# Nanobody side chains at a basic surface of ribosomal protein bS16

Bacterial small ribosomal subunit protein bS16 presents a surface where arginines and lysines lie beside tyrosines and the start of a helix. A binder must accommodate the positive charge, cover the nonpolar patches and replace the hydrogen bonds that polar groups otherwise make with water. All structures here are models, and every gain, loss or neutral effect is a computational estimate.

Target sequence: MVRIRLRRVGKKGQPTYRIVVVDSRNPRDGAYLDTVGFYNPRTDPPFIQVDGEKAKAWLQRGAQPSPAVAHILRKLGIGETGNRHEGPH

Starting nanobody (VHH): QVQLQESGGGLVQPGGSLRLSCAASGRTFSKYAMGWFRQAPGKGREFVASIDWDGDLTDYTDSVKGRFTISRDNAKNTMYLQMNNLKPEDTATYYCARGRTSDLTTWEDEFDHWGQGTQVTVSS

A model of the two together, with the target as the first chain:
């Protein structure tokens, strides 16, 4: 299964993260398929940088975001599922 | 206000087994990574094992690999640590902890809620 998750990269006491794509069937530290962004929760507002096209491509290929990543993507409107009646069309 | 409660500690002979449990209150257990840490007298608290929000990914400190197994049952809001082939060096107070996020980590500063600890004593 391909997953999108946070990977800690900050120093002791300074949690910051890369947003990475991994294959959970072969989970190894440092062995990931791709990176899609960066997240620093320590700033106000939190600093979020996501390659939206890359993130969308992985989601379309069935990659499963963790709850933490899903929350970040929702804040950015990436892959957000709205009401089925969203938009008047 | 999550509350974490460890159980299952005790006195055991070398080579013995114990299973620790960590019961969590609240509805959001399944959204968070969990971990076990331990602290021997006169030493700092050290990482033992961690597990991600749905149990798919786990990690262990080298000295317990192959002997300890972390697991979770999200339906019961409970995490476990099965400890086999226990050694005197495993003697410590064991703490369960909840991560700040859903994702696997071994970093102590990534855990923001802690249990009170349960004593494990391995004596020859």
């Amino acid at each position: 299964m391909v997953r999108i998750r946070l990977r800690r990269v900050g120093k002791k006491g300074q949690p910051t993260y890369r947003i990475v794509v991994v294959d959970s069937r072969n989970p190894r530290d440092g062995a990931y398929l791709d990176t899609v962004g960066f997240y620093n929760p320590r700033t106000d507002p939190p600093f979020i940088q996501v390659d939206g096209e890359k993130a969308k491509a992985w989601l379309q290929r069935g990659a499963q975001p963790s709850p933490a990543v899903a929350h970040i993507l929702r804040k950015l409107g990436i892959g957000e599922t709205g009401n089925r009646h969203e938009g008047p069309h | 206000q999550v509350q974490l409660q460890e159980s299952g500690g005790g006195l055991v002979q070398p080579g013995g087994s114990l299973r620790l449990s960590c019961a969590a209150s609240g509805r959001t257990f399944s959204k968070y990574a969990m971990g076990w840490f331990r602290q021997a007298p006169g030493k700092g608290r050290e990482f033992v094992a961690s597990i991600d929000w749905d149990g798919d990914l786990t990690d262990y400190t080298d000295s317990v690999k192959g002997r300890f197994t972390i697991s979770r049952d999200n339906a019961k809001n409970t995490m476990y640590l099965q400890m086999n082939n226990l050694k005197p060096e495993d003697t410590a107070t064991y703490y369960c902890a909840r991560g700040r996020t859903s994702d696997l980590t071994t970093w102590e500063d990534e855990f923001d809620h802690w249990g009170q600890g349960t004593q494990v004593t391995v004596s020859s």

Residues are numbered sequentially along each chain, without an antibody numbering scheme. The nanobody initially reaches target R3, R5 and P67 with CDR2, while CDR3 runs from target S66 past L6 to R8. Each design makes one or two swaps in the binder and is compared with the parent sequence, the best one up to that point.

## CDR3 and the target's tyrosines

Computed against the starting sequence, D56N with T101Y is positive for binding. Binder T101 in CDR3 touches only target L6, whereas the larger tyrosine also lies against Y17, Y39 and A68 and hydrogen-bonds to Y39. In CDR2, N56 still rests on target R3 but gives up the aspartate's salt bridge to it and its hydrogen bond to S24. The ring's added coverage plausibly outweighs these losses, although neither swap is tested alone. Both enter the parent sequence.

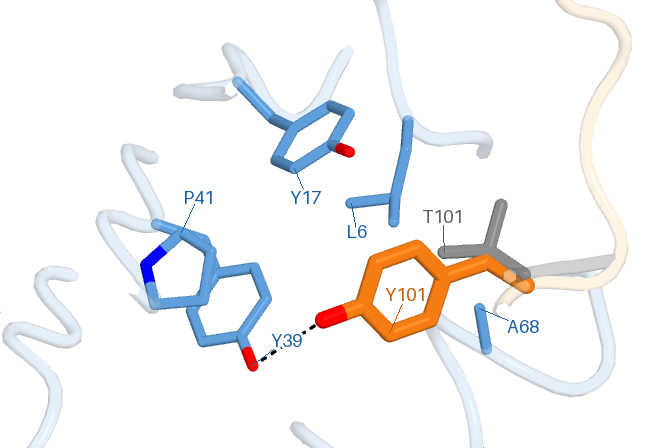
T101Y is shown with target L6, Y17, Y39 and A68, with the old side chain gray, the new one orange and target residues blue. These views use one predicted model apiece and draw its polar contacts as dashes; the text follows the consensus of the predictions, so the two can differ.

With S102I and E110Y, the binder is predicted to end up binding far worse, and no reliable pose emerges. In the parent, binder S102 hydrogen-bonds to target S66 and the backbone of A68, while E110 forms a salt bridge with R8 and a hydrogen bond with Y17. Isoleucine lacks the hydroxyl and tyrosine lacks the charge, so either could be responsible.

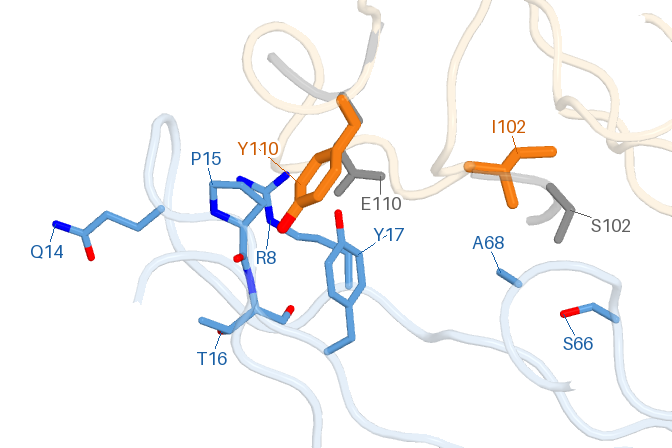
S102I and E110Y are overlaid on the parent pose near target R8, Y17, S66 and A68.

The pair W107F and D109E is worth a look, because it impairs modelled binding. Binder W107 spreads across target R8, K11 and K12, but the smaller phenylalanine reaches only R8. E109 preserves the aspartate's salt bridge to R8 and hydrogen bond to the G13 backbone, and also leans on G13. Reduced coverage of the lysines is therefore the likelier cause, and the parent is retained.

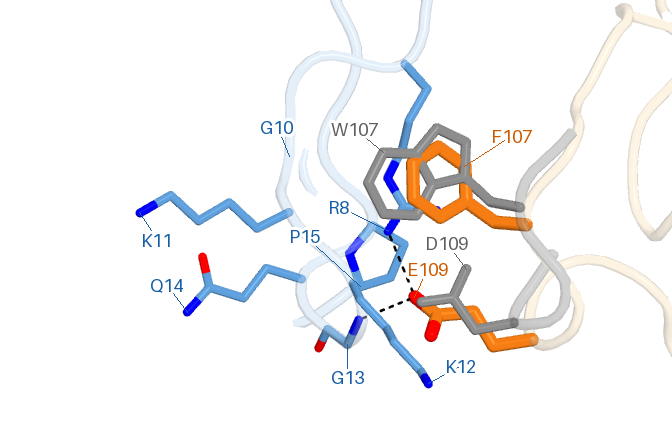
W107F and D109E appear beside target R8, K11, K12 and G13.

## CDR2 and the neighboring arginines

Binding is next evaluated for L57A, which helps in the prediction. Binder L57 lies against target R5, whereas alanine makes no persistent contact. The contacts do not explain the gain, though they suggest that leucine's bulk is dispensable here. A57 is carried forward.

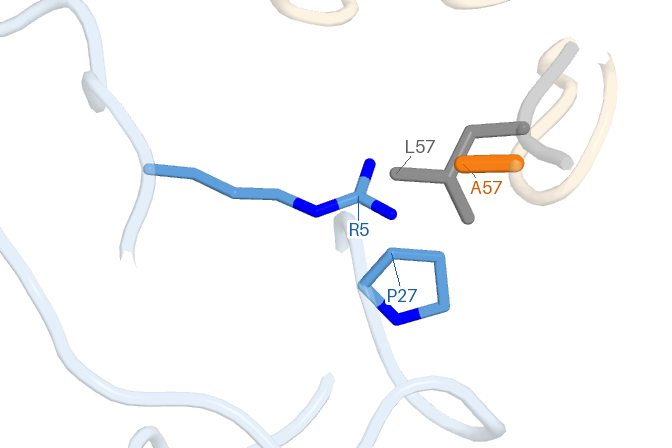
L57A is shown near target R5 and P27.

Relative to the parent sequence, W53E with W107D computes as strongly negative for binding, with no dependable pose. Binder W53 had covered target R3, S66 and P67, and W107 the basic stretch from R8 to K12. Acids might seem suited to such surroundings, but they cannot supply an indole's broad face for proline and the aliphatic stems of arginine and lysine. The two losses cannot be separated.

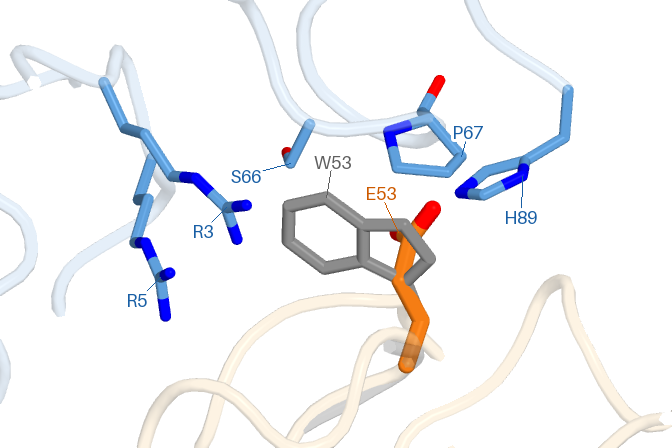
W53E is overlaid on the parent pose near target R3, S66 and P67.

As for D54G, the binder is expected to bind far worse, and its placement becomes uncertain. This single swap removes the salt bridge from binder D54 to target R3, the only one left to that arginine since D56N. The charge pair probably anchors CDR2, although glycine may also loosen the loop.

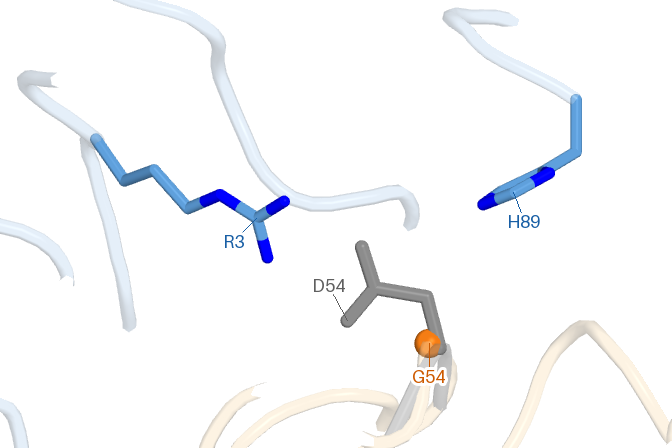
D54G is overlaid on the parent pose beside target R3 and H89.

The design with D59E and G99A merits a look, because it leaves predicted binding essentially unmoved. Binder E59 keeps the aspartate's salt bridge to target R28 and adds some packing against it. Position 99 in CDR3 has no lasting target contact as either glycine or alanine. These conservative swaps are not adopted.

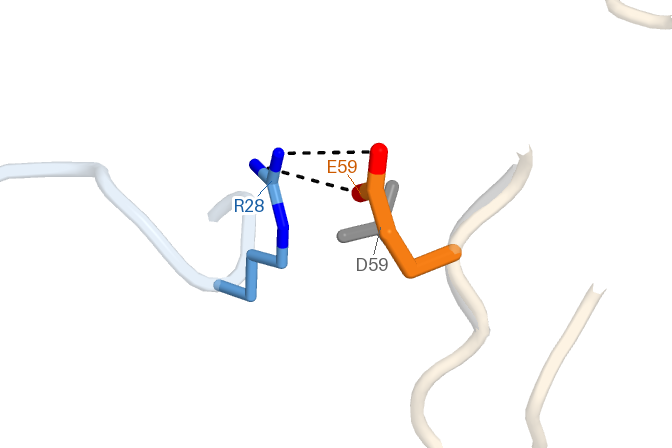
D59E is shown with target R28.

Evaluation of S30R with D52L indicates that the pair greatly hurts computed binding, leaving no trustworthy pose. Binder S30 in CDR1 has no regular target contact and D52 only grazes target R3, so direct contacts explain little. Both swaps make the binder more positive, which may be unfavorable against a basic target, and D52 could also support the shape of CDR2.

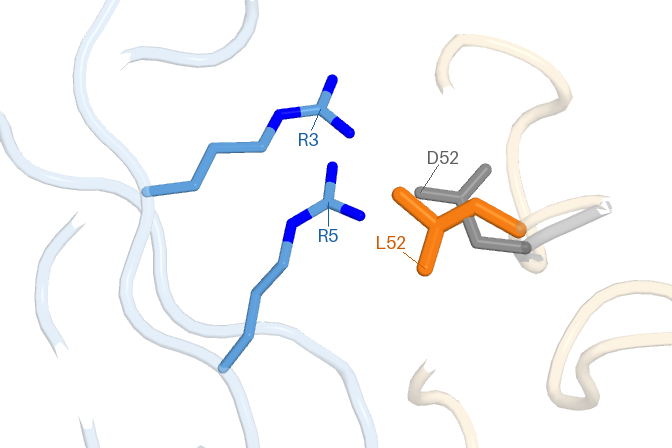
D52L is overlaid on the parent pose near target R3 and R5.

## The strand and helix contacts of CDR3

Computed against the parent, N56H with D103W is strongly negative for binding, and the complex cannot be placed with confidence. Binder N56 had rested on target R3. D103 had fitted against R5 and L6, hydrogen-bonding to the L6 backbone and to S66. Tryptophan probably cannot reproduce that compact polar fit, though the histidine may contribute too.

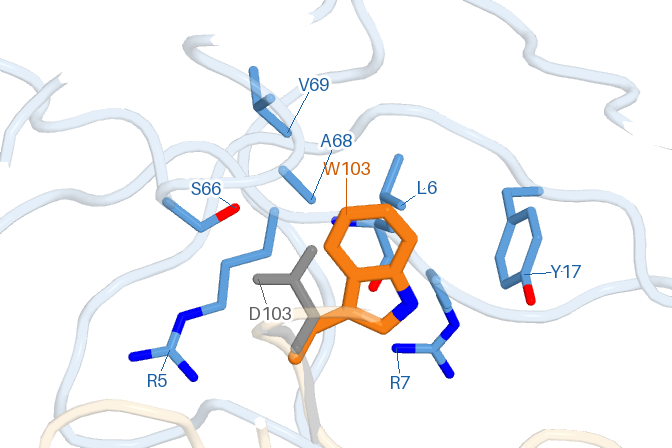
D103W is overlaid on the parent pose among target R5, L6 and S66.

With S102E and D109P, the modelled binder ends up binding much worse and has no well-defined pose. Glutamate puts a long, charged side chain where binder S102 nestles against target P67. Proline removes the carboxylate with which D109 engages R8, and it constrains the loop backbone. Either change could disrupt CDR3.

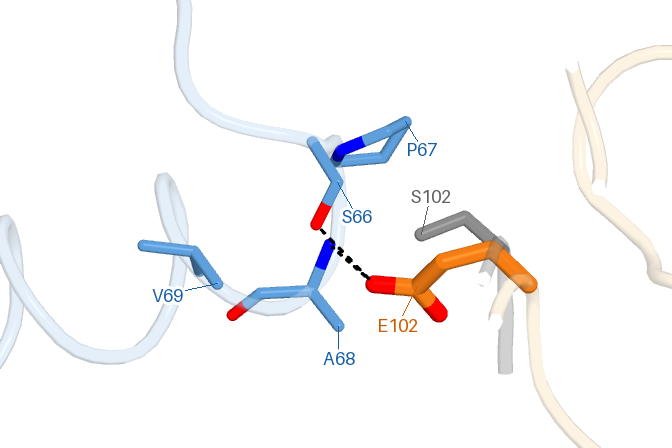
S102E is shown by target S66, P67 and A68.

D52S with S102D is of interest because it severely impairs predicted binding. Binder S52 loses the aspartate's marginal touch on target R3. D102 retains the contacts with P67 and the A68 backbone, but not the hydrogen bond to S66. The pose shifts: binder D103 gains a salt bridge to target R28, while W53 leaves R3 and S66 and the bridge from D54 to R3 breaks. The new charge pair apparently does not compensate for disturbing CDR2.

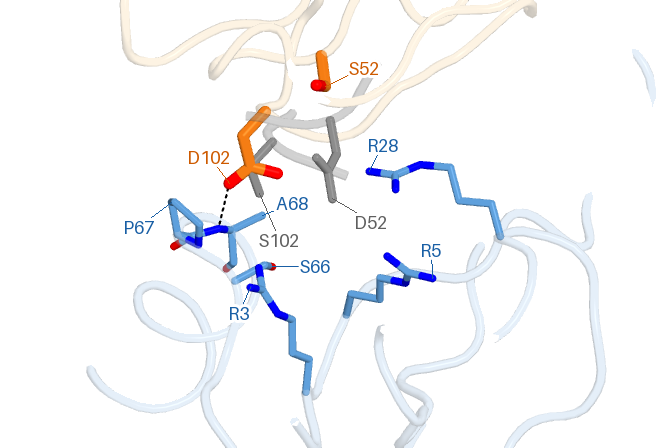
S102D and D52S appear with target R3, R28, S66, P67 and A68.

Binding is also evaluated for D59E with E110D, which helps according to the model. Binder D110 keeps the glutamate's salt bridge to target R8 and its contacts with Y17, and now packs against R8 as well. E59 this time has no sustained contact, losing the bridge to R28. Since D59E was part of a neutral design earlier, the snugger fit of the shorter acid at 110 is the more plausible explanation, though it is not isolated. Both swaps join the parent sequence.

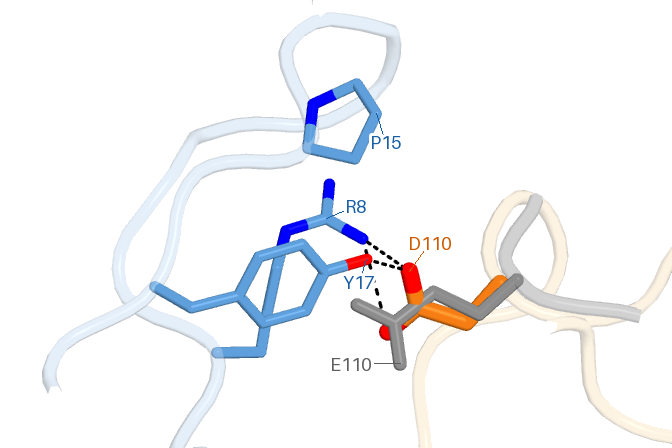
E110D is shown with target R8, P15 and Y17.

Compared with this parent, N56R with D103N computes as sharply negative for binding, yielding no credible pose. Arginine at binder position 56 brings a like charge toward target R3. Asparagine at 103 preserves size but replaces an accepting oxygen with a donor group, which may spoil the bonds to the L6 backbone and S66. Their separate effects are unknown.

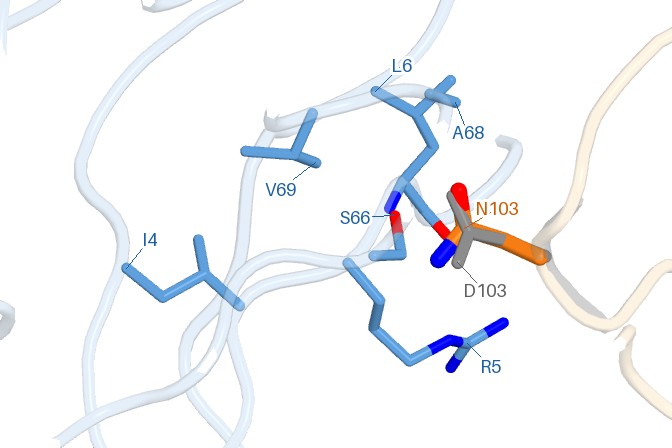
D103N is overlaid on the parent pose near target R5, L6 and S66.

As for Y101F with D109P, predicted binding ends up far weaker, with the pose unresolved. Phenylalanine lacks the hydroxyl through which binder Y101 bonds to target Y39, and proline again removes an acid from R8. Because D109P also appears in an earlier large loss, this design says little about the hydroxyl itself.

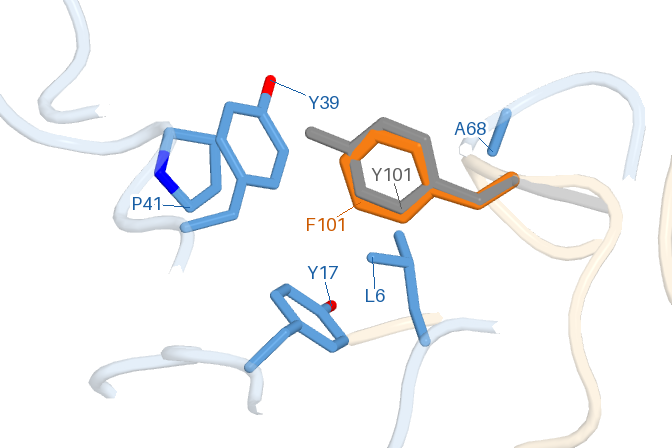
Y101F is shown among target L6, Y17, Y39 and A68.

The S102G and D110F pair deserves a look, because it greatly impairs computed binding. The nanobody adopts a different pose, in which G102 has none of the serine's contacts and F110 sits on target H71 and I72, away from R8 and Y17. Removing polar anchors at both positions seems to cost CDR3 its register.

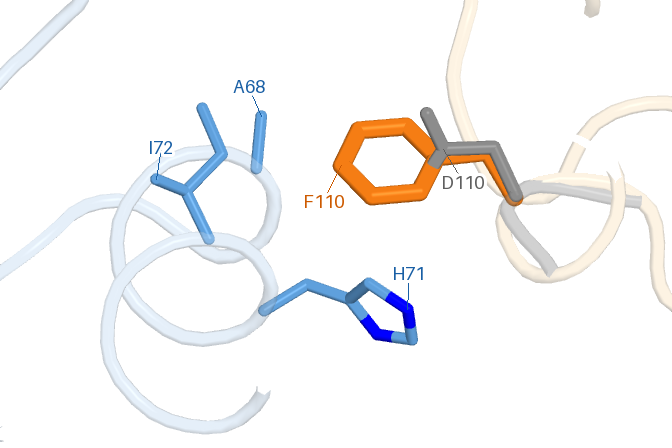
D110F appears near target A68, H71 and I72, with the parent binder overlaid on the new pose.

Evaluated alone, D103E hurts predicted binding substantially. Binder E103 retains the aspartate's packing on target R5 and L6 and its hydrogen bonds to L6 and S66, yet binder D110 no longer packs against R8 and Y17. The extra methylene may displace the loop, preserving local bonds at the expense of fit farther along.

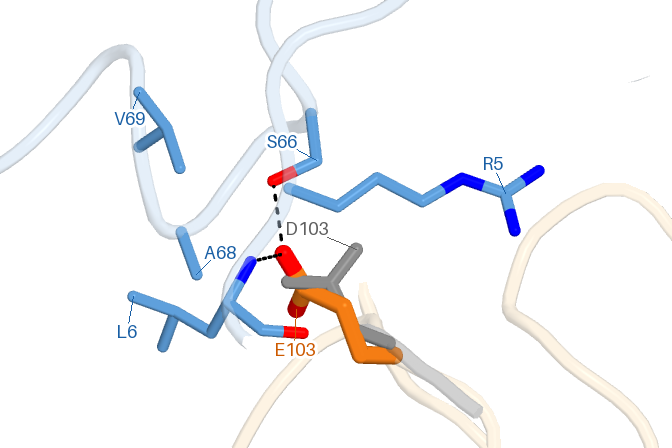
D103E is shown with target R5, L6 and S66.

## The resulting interface

The best design carries D56N, L57A, D59E, T101Y and E110D. It has a confidently modelled interface and is predicted to bind far better than the starting nanobody.

Final sequence: QVQLQESGGGLVQPGGSLRLSCAASGRTFSKYAMGWFRQAPGKGREFVASIDWDGNATEYTDSVKGRFTISRDNAKNTMYLQMNNLKPEDTATYYCARGRYSDLTTWEDDFDHWGQGTQVTVSS

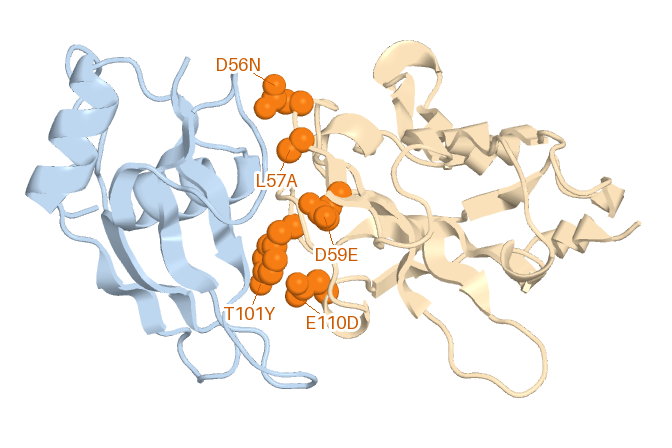
The final complex shows the target in pale blue, the binder in pale orange and the changed side chains as orange spheres.

The predictions favor precisely placed acids: binder D54 at target R3, D109 and D110 at R8, and the short D103 at the L6 backbone and S66. They favor a small hydroxyl at binder 102, where the helix begins, and broad aromatic faces around these polar anchors, with W53 over target P67, Y101 among L6, Y17 and Y39, and W107 along R8, K11 and K12. Neutral asparagine is accommodated at 56, alanine is preferred to leucine at 57, and a salt bridge from 59 appears optional.

The clearest changes to avoid are removing the acid at 54 and lengthening the one at 103. Paired swaps also argue, less directly, against replacing S102, D52 or the tryptophans, and against arginine at 30 or 56, proline at 109 and aromatics at 103 or 110. On this basic surface, the models favor negative charge where its geometry fits, alongside rings that cover the neighboring side chains.